Researcher: The target is a bacterial alpha/beta hydrolase, with this sequence: MSDQTTQFAGLKAMHNSAVLLSEGGQPVVLMPGFGFTAGGQAQTMDLLLVPFAHSGYVTRLFFAQQIPGRGANWKDYRIVERNWWAPSWNHVPATLQWTKMLLAHLRAVE

The starting minibinder is: SIEGVNLLLESPKARVGFWEYEGDALIFAVDLKNMNLLYIGHIPAEKVKEIEKLAKKAKDESFEKIAEKLLKKIQ

Predicted structure:
């Protein structure tokens, strides 16, 4: 398993404003203004990648806001002193490199 | 510089690539003006050649046009 320094560096190389933060002693990655496609349209918003177990999921991606008509069962959470939203999305294992993990999670809303 | 990425196009305006995951190719494009990645969508990995051909035909176009063509092809 690559360490968190190596994994964060990969994310920063593809999104240079990425910030490594800590929540309860665990790494989380803030990606301000991240670009992705949802419903056939380009979107931009802050994302938070949680590359460990959270809220009943082995990894989870959090969005600054819900995306209407995409994803299922959106719920809000407070992480790193901000409110975030996440849909239900399984099967993105913690063993993936974080760059691939991010894109695997973005499939939930594409 | 990202481990495991597969490049399909590198032009002055855009970089197009993918990661393989569970039999799919997760397609992205990077806008080289601001170095921001856009996640486009996924296709079966065996169909990546069609995406490569499309991206290479559009190599001289703007990032926005390349991204639009990729998105329409993948939908």
């Amino acid at each position: 398993m690559s360490d968190q320094t190596t994994q964060f560096a990969g994310l920063k190389a593809m999104h240079n404003s990425a910030v490594l933060l800590s929540e309860g002693g665990q790494p989380v990655v803030l990606m301000p203004g991240f670009g992705f496609t949802a419903g056939g349209q380009a979107q931009t918003m802050d994302l938070l990648l949680v590359p460990f177990a959270h809220s009943g999921y082995v990894t989870r991606l959090f969005f600054a806001q819900q995306i209407p008509g995409r994803g299922a069962n959106w719920k809000d959470y407070r992480i790193v002193e901000r409110n975030w939203w996440a849909p239900s999305w399984n099967h993105v294992p913690a063993t993936l490199q974080w760059t691939k993990m991010l894109l695997a999670h973005l499939r939930a809303v594409e | 510089s990202i481990e495991g990425v597969n490049l399909l196009l590198e032009s002055p305006k855009a970089r197009v690539g993918f990661w393989e995951y569970e039999g799919d190719a997760l397609i992205f494009a990077v806008d080289l003006k601001n170095m921001n990645l856009l996640y486009i969508g996924h296709i079966p990995a065996e169909k990546v050649k069609e995406i490569e051909k499309l991206a290479k035909k559009a190599k001289d176009e703007s990032f926005e046009k390349i991204a639009e063509k990729l998105l329409k092809k993948i939908q």

Modeller: All the structures and binding effects here come from computation, not measurement.

Researcher: Binder L26 rests against L103 and R107 on a target helix. What does L26Y do?

Modeller: The design is level with the start by the score, so leucine stays. Tyrosine keeps both contacts and adds a hydrogen bond to R107, but elsewhere the binder loses backbone hydrogen bonds to target Q97 and K100 and a contact with T99. The gain and losses may cancel.

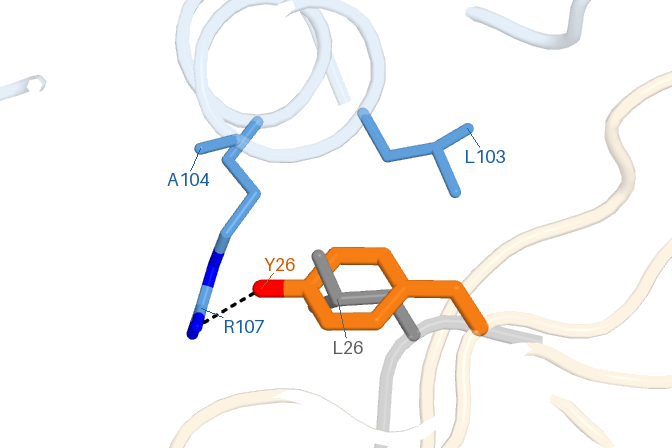
L26Y is shown with the old side chain in gray, the new one in orange, and target L103, A104 and R107 in blue. Here and below, any dashes link polar atoms that lie close in one sampled model; some don't hold up in repeat predictions, and the text doesn't count them.

Researcher: M35, on the binder's fourth strand, only grazes target M14. How does M35H fare?

Modeller: The score is essentially unchanged, and the substitution is not kept. Histidine just brushes target N16, so probably neither side chain contributes much here.

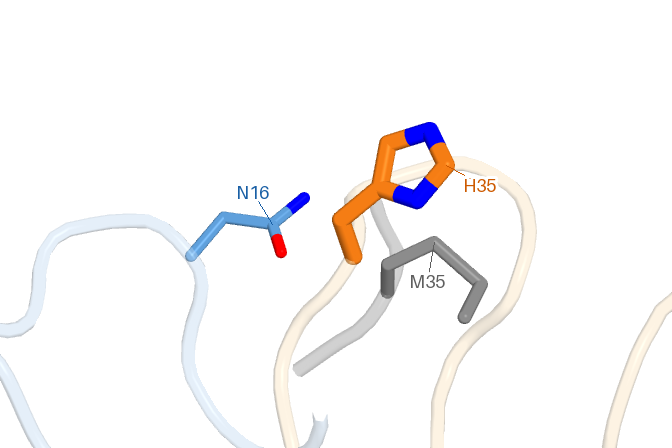
M35H is shown beside target N16.

Researcher: On that strand, L37 contacts target M14 and F34. Binder Y39 pairs its backbone with target G35 and T37, packs against F36, L103, L106 and E110, and hydrogen-bonds to E110. What about L37K/Y39F?

Modeller: It is inferior to the start by the score. No reliable bound arrangement emerges, so the new contacts are unknown. Putting a charge among nonpolar residues and removing the tyrosine hydroxyl could both cost something, but this design cannot separate them.

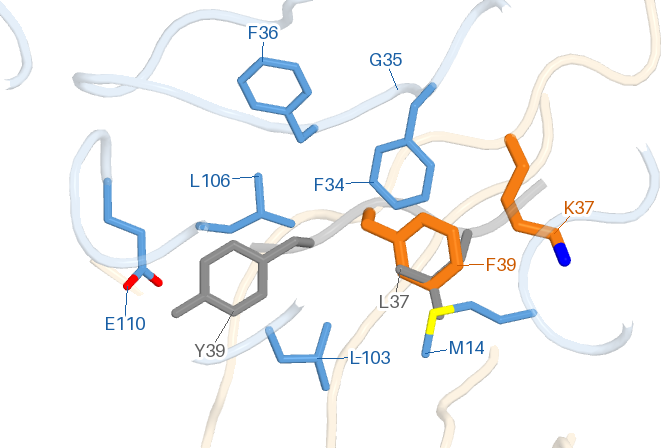
L37K/Y39F is shown with target M14, F34, F36, L103, L106 and E110.

Researcher: Binder G41, also on the fourth strand, makes only glancing contact with target E110. What happens with G41V?

Modeller: By the score, this design is far inferior to the start, and its placement on the target is uncertain. Glycine's sparse contacts don't explain that. The position may lack room for a branched side chain, or need a backbone shape that glycine adopts more easily.

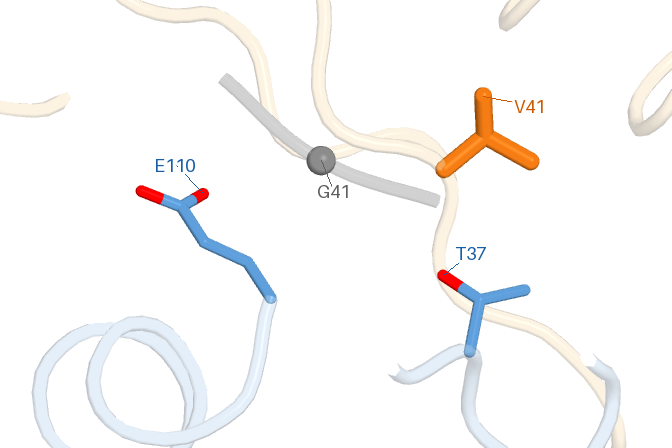
G41V is shown near target T37 and E110.

Researcher: Its neighbour H42 packs against target R107 and E110 and hydrogen-bonds to both. How does H42E compare?

Modeller: It is inferior to the start by a wide margin, with no dependable model of the complex. Histidine can both donate and accept hydrogen bonds, which suits a spot between opposite charges. Glutamate might attract R107, but would probably repel E110.

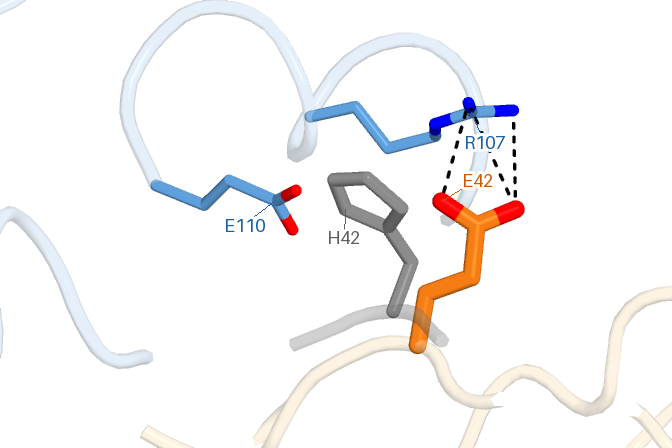
H42E is shown with target R107 and E110.

Researcher: I2R/Y39H changes a binder loop residue touching target M14 and T99, along with the tyrosine lying against target F36, L103 and L106. What is the result?

Modeller: The score rates it inferior to the start, and the binder cannot be placed with confidence. Both substitutions make nonpolar contacts more polar, and histidine may be too short to reach target E110. Either could be responsible.

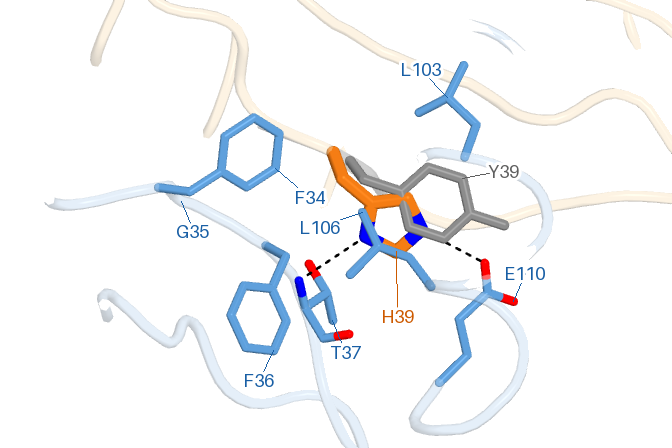
Y39H is shown with target F36, L103, L106 and E110.

Researcher: Back at binder L26, on the third strand against target L103 and R107, what does L26E give?

Modeller: A design far inferior to the start by the score. A salt bridge to R107 is conceivable, but there is no trustworthy structure to support one. More likely, glutamate gives up nonpolar packing and puts a charge against L103.

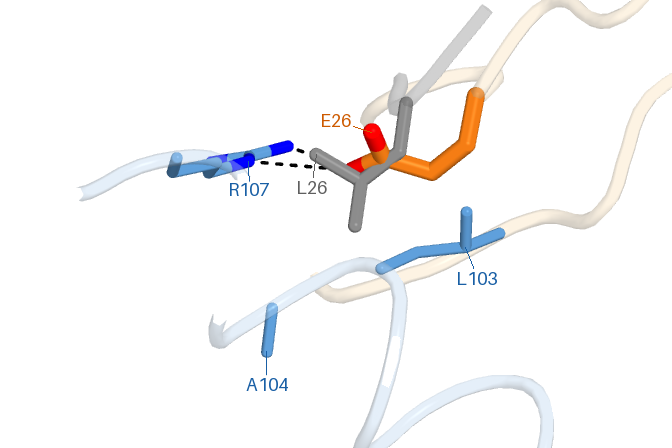
L26E is shown with target L103, A104 and R107.

Researcher: Binder Y39 combines packing against target F36, L103 and L106 with a hydrogen bond to E110. And Y39W?

Modeller: That is far inferior to the start by the score, and the binding geometry is unresolved. The larger indole may not fit the space, and it cannot put a hydrogen-bond donor where tyrosine does.

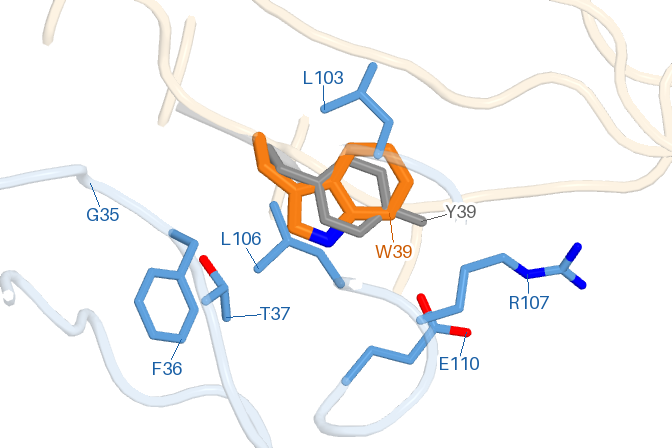
Y39W is shown among target F36, T37, L103, L106 and E110.

Researcher: What about Y39F alone, at that same site beside target F36 and E110?

Modeller: It is inferior to the start by the score, again without a reliable complex. Only the hydroxyl is removed, which suggests that its bond to E110 matters. Y39F could also account for the drop with L37K/Y39F, leaving the effect of L37K open.

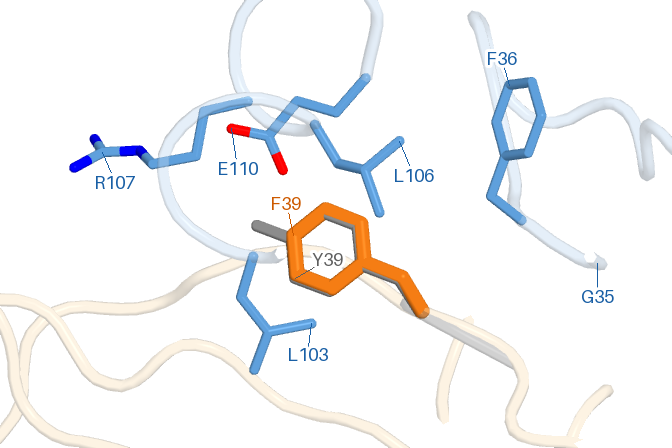
Y39F is shown with target F36, L103, L106 and E110.

Researcher: How does L26F do, replacing the leucine that meets target L103 and R107?

Modeller: By the score it is inferior, so the start remains the best design so far. Its contacts cannot be assigned with confidence. Perhaps a ring fits less well than leucine, and tyrosine can compensate with a hydrogen bond that phenylalanine cannot make.

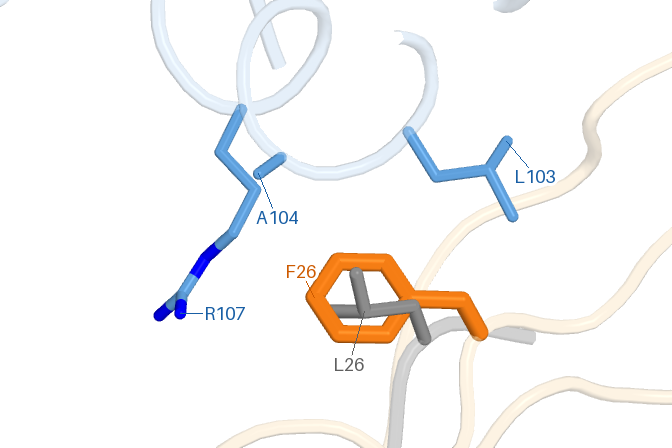
L26F is shown beside target L103, A104 and R107.

Researcher: Binder L38, on the fourth strand, lies against G35 and F36 of a target strand. What does L38K do?

Modeller: It is far superior by the score and becomes the best design so far. Lysine touches only G35 and forms no salt bridge. Elsewhere, binder V30 gains contact with target M14, and binder L37 and H42 gain backbone hydrogen bonds to target H15 and E110, respectively. Binder I2 leaves target T99, and Y39 loses a bond to target T37 while keeping its strand pairing. The binder may settle differently, but lysine's own contacts don't explain the gain.

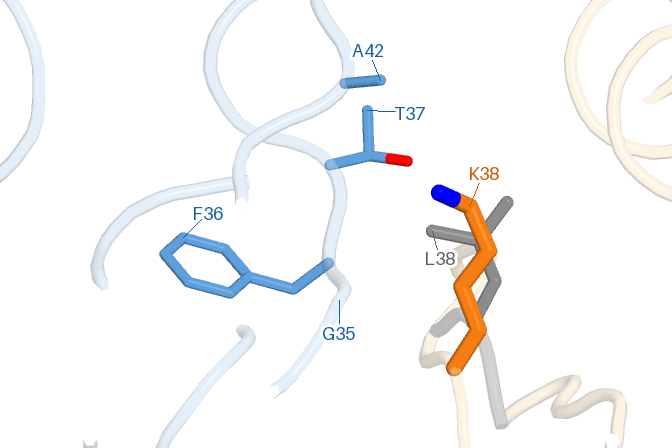
L38K is shown with target G35, F36, T37 and A42.

Researcher: With K38 in place, binder M35 pairs its backbone with target N16, while L37 pairs with target M14 and packs against M14, H15 and F34. What about M35F/L37F?

Modeller: Against the L38K design, it is far inferior by the score. Both backbone pairings survive, and F37 reaches target L103 but loses H15. The contact of binder V30 with target M14 and the backbone bond of H42 to target E110 also go, although Y39 regains its bond to target T37. The rings may shift the strand, but neither can be blamed alone.

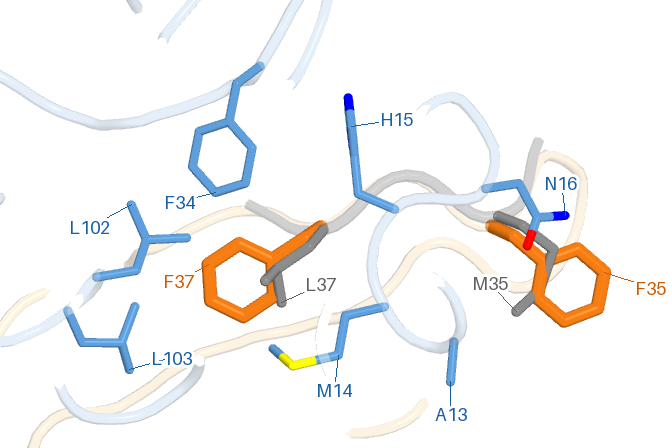
M35F/L37F is shown with target M14, H15, N16, F34 and L103.

Researcher: W19, on the binder's second strand, covers target T99, K100 and L103, and L37 sits against target M14, H15 and F34. How does W19V/L37M fare?

Modeller: The score puts it far superior to the L38K design, so both substitutions join K38 in the best design so far. V19 keeps K100 and L103. M37 keeps leucine's packing partners, adds target L103, and pairs its backbone with target G35 instead of M14. Binder V5 now meets target M14 and T99, though backbone bonds from binder E3, I40 and H42 are lost. Flexible methionine may fit this nonpolar patch better than leucine or a rigid ring, and valine may leave room for the V5 loop. The credit belongs to the pair.

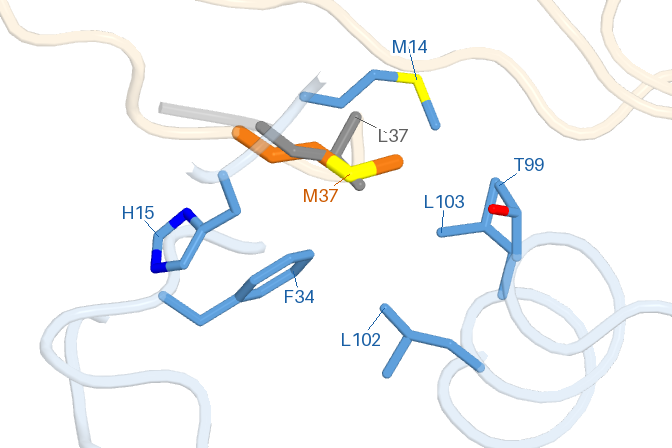
L37M is shown with target M14, H15, F34 and L103.

Researcher: Binder F28, on the third strand, touches target M14 and L103, and M35 still lies along target N16. What does F28Y/M35Y give?

Modeller: It is inferior by the score to the best design so far. Both tyrosines keep those contacts, but binder V5 loses target M14. A hydroxyl at position 28 may sit poorly in nonpolar surroundings, though the bulk at 35 could equally be the cause.

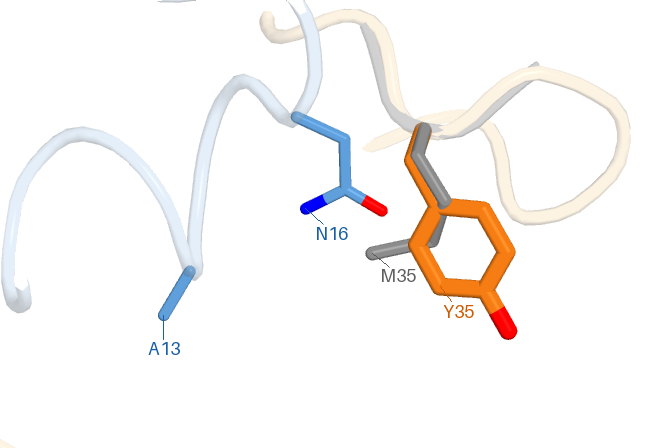
M35Y is shown near target A13 and N16.

Researcher: Binder K38 touches target G35. What happens when K38L restores the original leucine?

Modeller: The two designs are about even by the score, so K38 stays. Leucine contacts target G35 and F36 again. With V19 and M37 present, lysine appears dispensable, which suggests that its earlier benefit depends on the surrounding sequence.

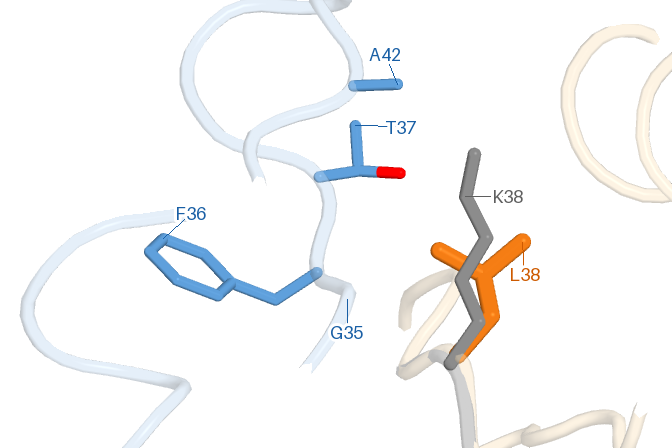
K38L is shown with target G35, F36, T37 and A42.

Researcher: L26Y/H42R changes the leucine against target L103 and R107 and the histidine bonded to target R107 and E110. How does it compare?

Modeller: By the score, it is far inferior to the best design so far. Y26 keeps the packing, this time without a hydrogen bond. R42 forms a salt bridge with E110 but brings positive charge close to R107. Binder E3 gains contacts, while I2 loses target G10 and M14, and E20 loses its bond to target K100. Repulsion at R42 is a plausible cause, since L26Y alone is neutral, although that comparison comes from the starting sequence.

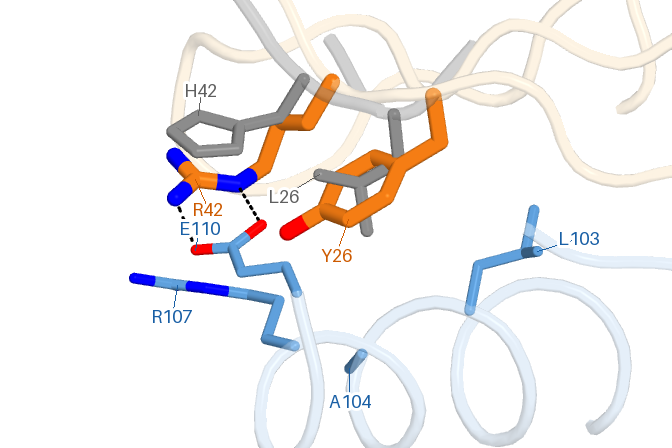
L26Y/H42R is shown with target L103, A104, R107 and E110.

Researcher: Which design is best overall?

Modeller: The one carrying W19V/L37M/L38K. It is far superior to the start by the score, and its interface is predicted with confidence. Its sequence is: SIEGVNLLLESPKARVGFVEYEGDALIFAVDLKNMNMKYIGHIPAEKVKEIEKLAKKAKDESFEKIAEKLLKKIQ

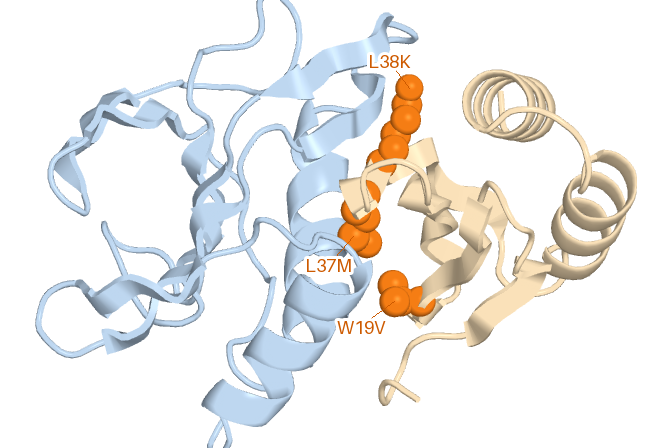
The whole final complex is shown with the target in pale blue, the binder in pale orange, and side chains that differ from the start as orange spheres.

Researcher: What does this target want from a binder?

Modeller: The predictions favor a strand that pairs with the target backbone at N16, G35 and T37, with nonpolar side chains covering target M14, F34, F36 and L103. On the binder, that means methionine at 37 together with valine at 19, phenylalanine at 28, and leucine at 26, where tyrosine alone is tolerated. Position 38 takes lysine or leucine once V19 and M37 are present.

Around target R107 and E110, they favor binder Y39 with both ring and hydroxyl, glycine at 41, and H42 bonding to both charged residues. Binder Y21 also packs against target L96, K100 and A104, and binder D24 forms a salt bridge with R107, though no substitution tests either.

They disfavor glutamate or phenylalanine at binder position 26, other rings at 39, valine at 41, and glutamate or probably arginine at 42. M35F/L37F and F28Y/M35Y are disfavored as pairs. A bigger side chain or an added contact does not by itself mean stronger predicted binding.